# Side-chain replacements in a minibinder against a DsrE/DsrF family protein

The site on this intracellular sulfur oxidation DsrE/DsrF family protein posed a mixed chemical problem. Nonpolar helical surface lay beside amides, hydroxyls and arginines, so a binder had to cover hydrocarbon without leaving polar groups buried and unpaired.

Target sequence: MNQNNRPLVLKVILHAPTATALERARNNAANLRRGAPDADVRIVVNAQAVAAALDTAHGELDSITWVCPNTLARTKRENREPLQVLSGPAVLEIALMQQAGWTYIRA

Starting minibinder, 66 residues: GDADELTDDYREAKRNPRLRRVIRDSLRAARRAGDVRKFGSWVQFMIDSFVLHPDAVDAILRRVLS

This is the structural model for those sequences.
């Protein structure tokens, strides 16, 4: 029995730095979860996408959407539940997640 | 303009030694493993992360490929 042929659980970062990229990331996340329901999917937003996520709620995907704390501070915005806040700068956190086995997709 | 709209994390990226180290080490590891797809993915991530700082991209690549 070849254990190396078992399917791996997908861990995917959908990165959105703009409002348009956030719209694509939300569509991609929904499609990915339907096509691979075991996948672990996170949307990570920075730059202009932070305001877009705060301004336009997504009832199903906000709980897996992570916002950059530096962007919140710079734009003087507070987070809105259930959006998650990254523990550090988004670009660094994305790099660390990739080291931990997450697949990076820029939306 | 466009730089201002993308600048908060990207302005800080060049000056983040942990980010630069993570990228460099990951590129080296992928190269040692012969993992062309992972190497390419890290190159693209580096280019995106340093969109305001192409000199940082060049510097890291020179160190990785030397």
């Amino acid at each position: 029995m070849n254990q190396n042929n078992r399917p791996l659980v997908l861990k995917v970062i959908l990165h959105a730095p703009t409002a348009t990229a956030l719209e694509r990331a939300r569509n991609n996340a929904a499609n990915l979860r339907r096509g691979a329901p075991d996948a672990d999917v996170r949307i990570v937003v920075n730059a202009q996408a932070v305001a877009a996520a705060l301004d336009t709620a997504h009832g199903e995907l906000d709980s897996i959407t992570w916002v950059c704390p530096n962007t919140l501070a710079r734009t003087k915005r507070e987070n809105r539940e259930p959006l998650q806040v990254l523990s550090g700068p988004a670009v660094l956190e994305i790099a660390l997640m990739q080291q931990a086995g997450w697949t990076y997709i820029r939306a | 303009g466009d730089a201002d709209e993308l600048t908060d994390d990207y302005r800080e990226a060049k000056r983040n030694p942990r980010l630069r180290r993570v990228i460099r080490d990951s590129l080296r590891a992928a190269r040692r493993a012969g993992d062309v797809r992972k190497f390419g993915s890290w190159v693209q991530f580096m280019i995106d992360s340093f969109v305001l700082h192409p000199d940082a991209v060049d510097a890291i690549l020179r160190r990785v490929l030397s």

All structures and effects on binding came from a structure prediction model, so they are presumably sensible estimates, but none was measured. Each mutant was made from, and compared with, the best design so far, called the template. Replacements always refer to the binder.

## 1. E5→L

With E5→L, predicted affinity rose, and the mutant became the template. In helix 1, glutamate had lain against target Q48 and hydrogen-bonded to it, whereas leucine rested on target A47 and T75. Their methyl groups plausibly suited a nonpolar neighbour well enough to repay the lost bond in this template.

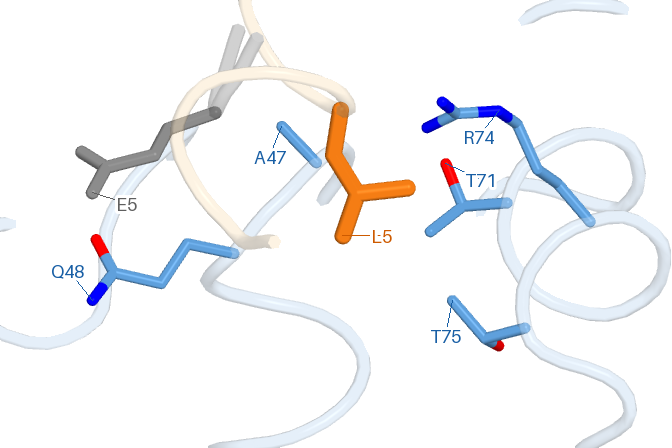
E5→L, with the old side chain in gray, the new one in orange, and target A47, Q48, T71, R74 and T75 in blue. The close-ups each come from a single predicted structure, whose polar contacts are dashed; the text goes by what most predictions agree on, which may be fewer bonds.

## 2. D9→E

The D9→E mutant ranked lower and was set aside. Aspartate in helix 1 had hydrogen-bonded to target N46 and the backbone of A47, but the mutant could not be placed reliably. Since the charge was unchanged, the extra methylene may have fitted poorly in this particular template.

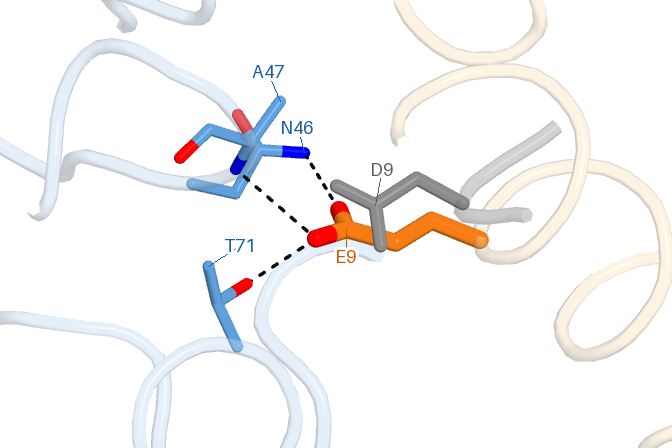
D9→E beside target N46, A47 and T71.

## 3. F45→I

Predicted affinity fell with F45→I, so phenylalanine stayed. From helix 3, its ring had lain against target I94, A95, Q98 and Y104, while the mutant had no dependable binding geometry. A smaller, branched side chain probably could not span that patch.

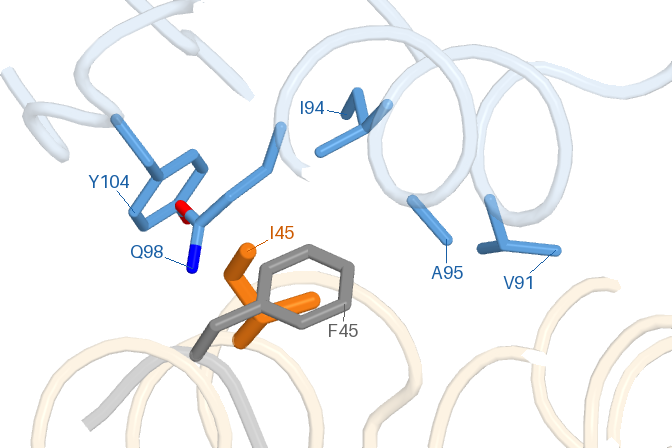
F45→I with target V91, I94, A95, Q98 and Y104.

## 4. V22→I

V22→I left the ranking about level, and the template was retained. This helix 2 side chain kept its contact with target Q99 and exchanged A95 for L96, while binder S26 lost its hydrogen bond to Q99. The gains and losses may have cancelled.

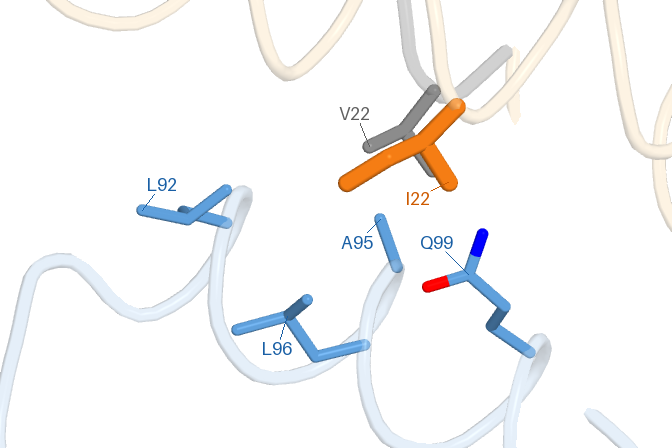
V22→I near target L92, A95, L96 and Q99.

## 5. W42→S

W42→S came out behind in the prediction and was dropped. Tryptophan in helix 3 had covered target A95, Q98 and Q99, and without it the binder's placement became uncertain. A broad indole can lie across both methyl groups and glutamine side chains, which serine was presumably too small to do.

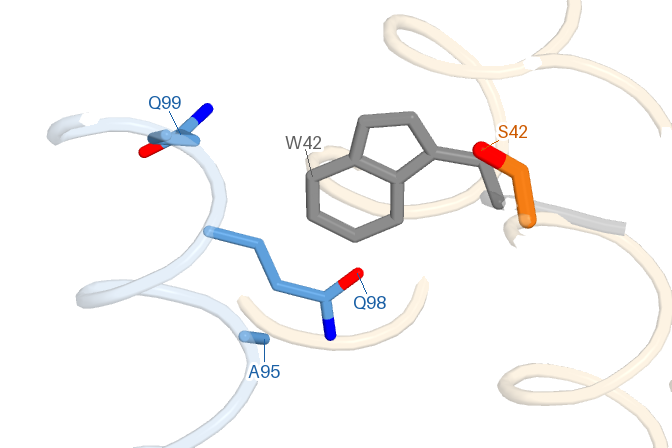
W42→S facing target A95, Q98 and Q99.

## 6. A3→S, L5→E, V51→G and A59→R

Together, A3→S, L5→E, V51→G and A59→R ranked lower and were not kept. Binder E5 only grazed target R74 and T75, where leucine had sat against A47 and T75. Binder D8 also lost its packing against target R74, and D9 its hydrogen bond to target N46.

The new serine brushed target Q48, while binder positions 51 and 59 made no lasting contact before or after. Reversing the first replacement was a likely cause, although this mutant did not isolate it.

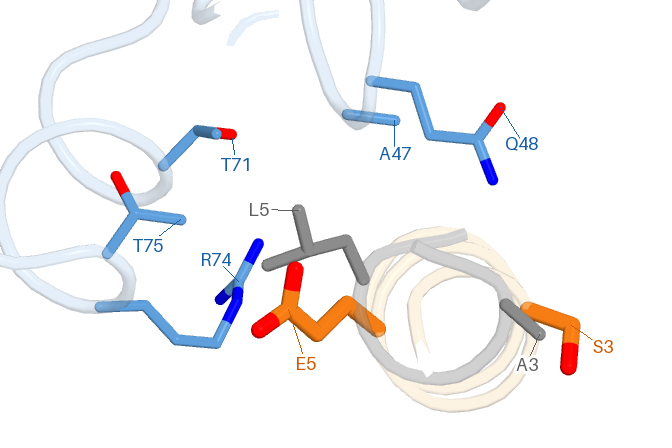
L5→E and A3→S with target A47, Q48, T71, R74 and T75.

## 7. L5→I, D8→S, Y10→V and S26→R

With L5→I, D8→S, Y10→V and S26→R, predicted affinity fell sharply, and the template stood. The original side chains had met target A47 and T75, leaned on R74, skimmed R106 and hydrogen-bonded to Q99, respectively. No trustworthy complex emerged for the mutant. Removing an acid and adding a base may have been unfavorable at an arginine-bearing site, but the individual effects could not be separated.

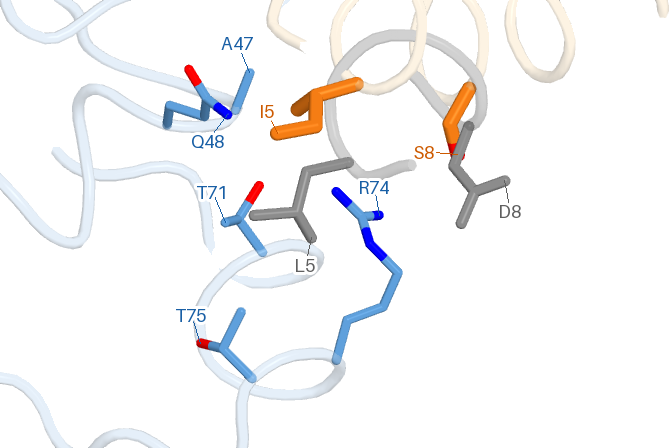
L5→I and D8→S with target A47, Q48, T71, R74 and T75.

## 8. F45→V

F45→V ranked far lower and was discarded. The ring's contacts with target I94, A95, Q98 and Y104 gave way to an unresolved binding mode. Valine is a carbon smaller than isoleucine and fared worse still, suggesting that this patch rewarded broad coverage.

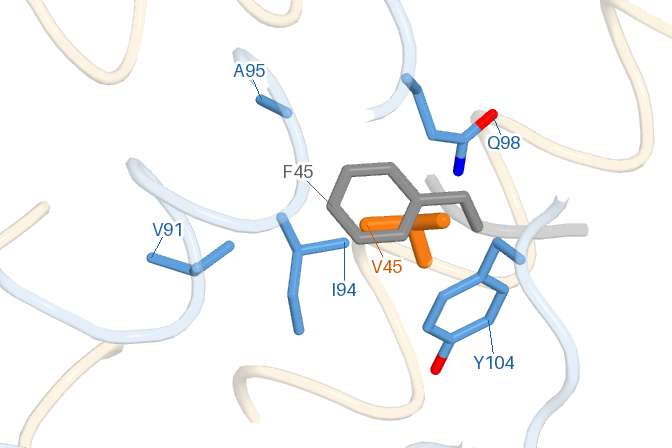
F45→V against target V91, I94, A95, Q98 and Y104.

## 9. L5→D, R24→E, A29→D and R63→E

The mutant carrying L5→D, R24→E, A29→D and R63→E came out behind in the prediction and went no further. Its position on the target was uncertain. Of the replaced residues, only L5 had made steady contact, with target A47 and T75. Losing that packing could have mattered, but so could the large shift toward negative charge across the binder's helices.

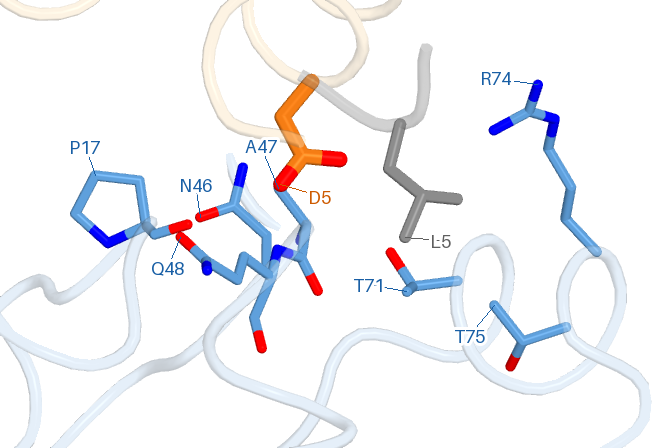
L5→D, laid onto the earlier design's pose, near target residues including A47, Q48, R74 and T75.

## 10. D8→A, L19→A, F39→L and F45→I

Combining D8→A, L19→A, F39→L and F45→I lowered predicted affinity, leaving the template unchanged. Binder D8 had touched target R74, L19 had met target V91 and L92, and F45 had covered the patch around target I94, while F39 had no regular partner. The mutant found no convincing placement. F45→I had already been unfavorable alone, so the cost of the other replacements remained unknown.

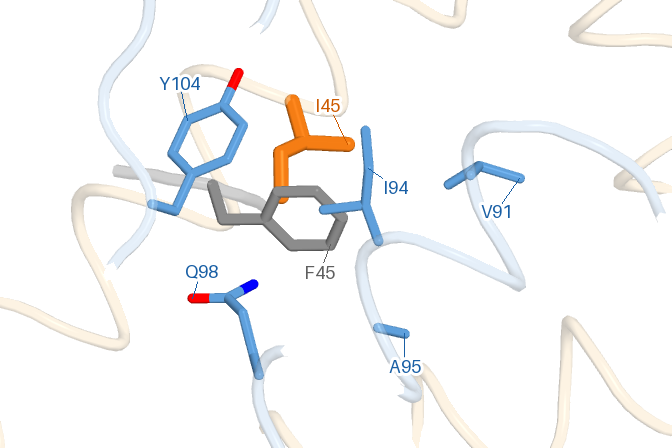
F45→I amid target V91, I94, A95, Q98 and Y104.

## 11. L6→E

After L6→E, the design ranked lower, and leucine was retained. It had rested on target A47 from helix 1, whereas the glutamate mutant could not be positioned with confidence. Alanine's methyl offers a carboxylate no compensation for shedding water, which may explain the result.

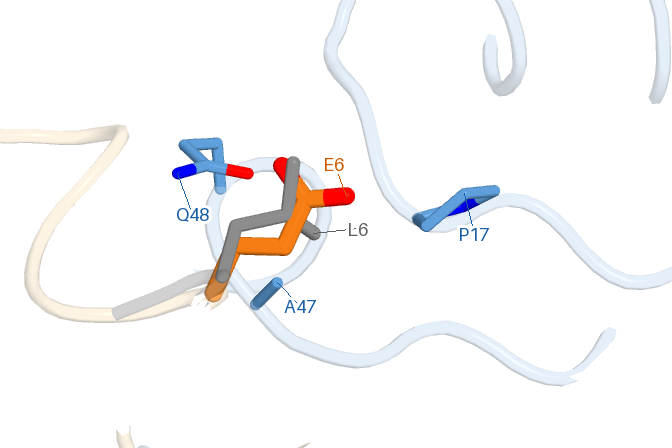
L6→E beside target P17, A47 and Q48.

## 12. R18→E

R18→E came out behind in the prediction and was not adopted. Arginine in helix 2 had lain along target L92 and L96, but glutamate scarcely reached L96, and binder S26 lost its hydrogen bond to target Q99. Arginine's long hydrocarbon stem probably suited these leucines better than a shorter acid did.

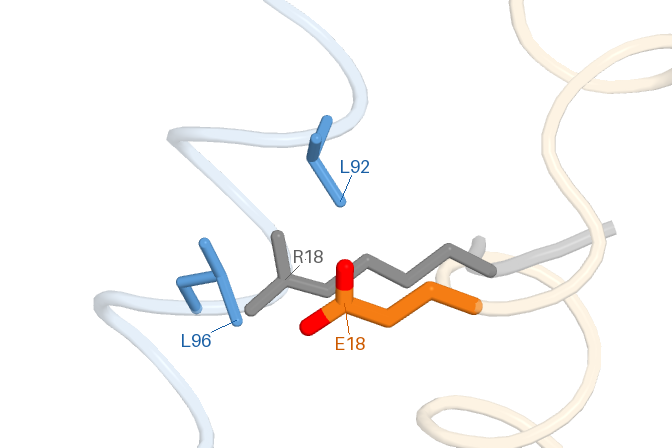
R18→E with target L92 and L96.

## 13. D2→E, E12→W, V22→I and S49→V

With D2→E, E12→W, V22→I and S49→V, predicted affinity rose sharply, and all four entered the template. Binder position 12, previously without a steady partner, now laid tryptophan across target P89, V91 and L92. Binder V49 settled against target V91, which serine had only brushed, and binder D48 gained packing and a hydrogen bond with target Y104.

Meanwhile, position 2 left target Q48, and position 22 kept only target Q99. Binder R18 released target L92 and L96, and binder L19 also left L92. New nonpolar burial around target V91 plausibly outweighed these losses, although no single replacement could be credited.

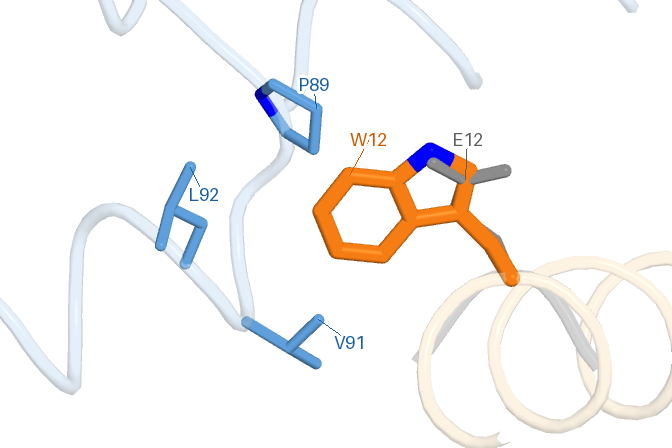
E12→W next to target P89, V91 and L92.

## 14. L5→D

On its own, L5→D ranked about the same, so the template kept leucine. Aspartate still touched target A47 but no longer T75. The contacts did not explain this tolerance, though the remodelled interface may have depended less on position 5.

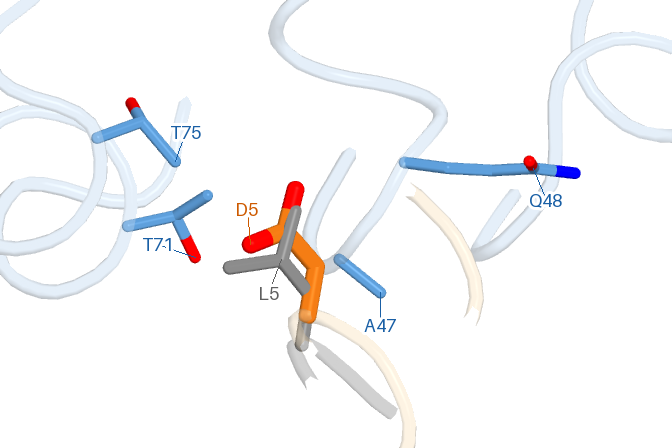
L5→D with target A47, Q48, T71 and T75.

## 15. W12→Y

Predicted affinity fell after W12→Y, and tryptophan stayed. Tyrosine reached target P89 and V91 but not L92, and binder D8 lost its packing against target R74. The larger indole probably covered this nonpolar surface more fully than the phenol did.

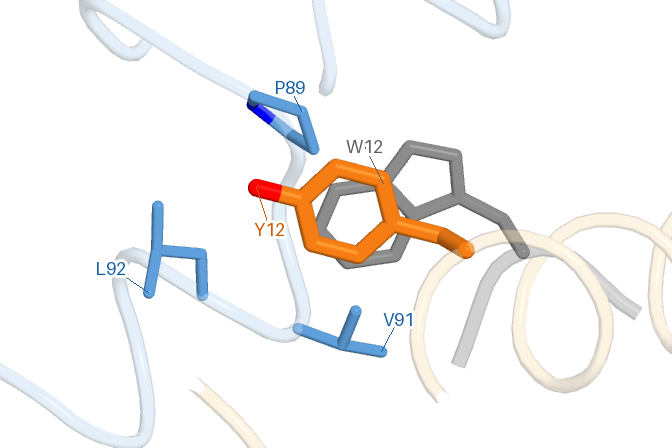
W12→Y alongside target P89, V91 and L92.

## 16. D9→E

Made in the current template, D9→E came out ahead in the prediction and was carried forward. Glutamate preserved the hydrogen bond to target N46, packed against that residue and added a hydrogen bond to target T71. Binder L5 gained contact with target R74, while binder D48 lost its packing against target Y104.

The same replacement had ranked lower in mutant 2. The four replacements adopted since then may have seated helix 1 so that the longer reach became useful.

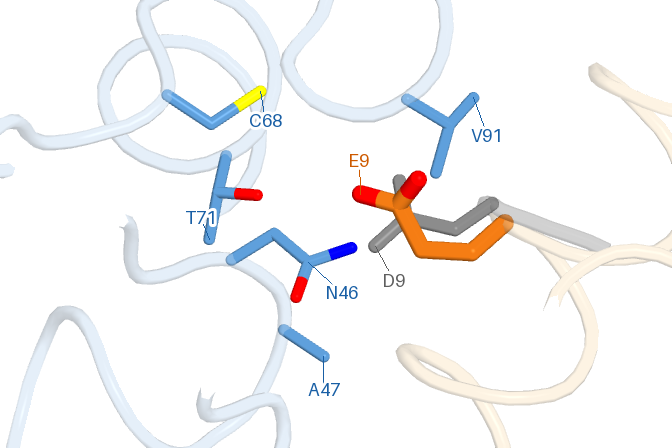
D9→E among target N46, A47, C68, T71 and V91.

## The final design and what the target favored

Mutant 16 was the best design overall and ranked far higher than the start, with a confidently predicted interface. It carried D2→E, E5→L, D9→E, E12→W, V22→I and S49→V.

Final sequence: GEADLLTDEYRWAKRNPRLRRIIRDSLRAARRAGDVRKFGSWVQFMIDVFVLHPDAVDAILRRVLS

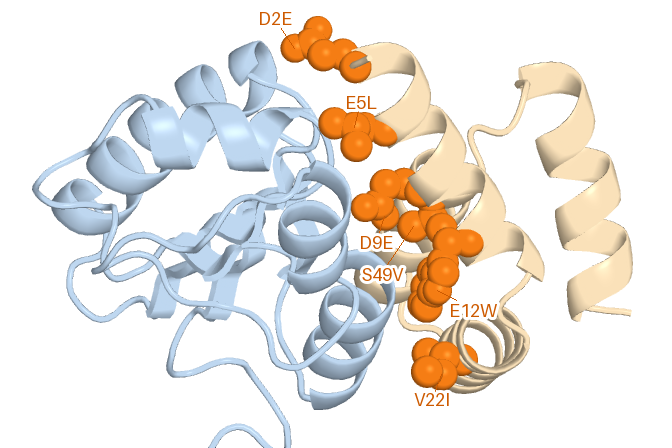
The final complex, with the target in pale blue, the binder in pale orange and side chains that differ from the start as orange spheres.

The predictions favored large aromatics on the binder: W12 over target P89 and V91, W42 over target A95, Q98 and Q99, and F45 over target I94, A95, Q98 and Y104. Aliphatic side chains filled in around them, with binder L19 and V49 at target V91 and binder L5 and L6 at target A47. Position 22 accepted valine or isoleucine, and position 5 tolerated aspartate in a later template.

Acids were favored where the target offered polar partners. Binder D8 and D48 formed salt bridges with target R74 and R106, respectively, and binder E9 hydrogen-bonded to target N46 and T71, although the preferred length at that position depended on the template. The predictions disfavored shrinking any of the three aromatics, or putting glutamate at binder positions 6 and 18, where it faced nonpolar target side chains.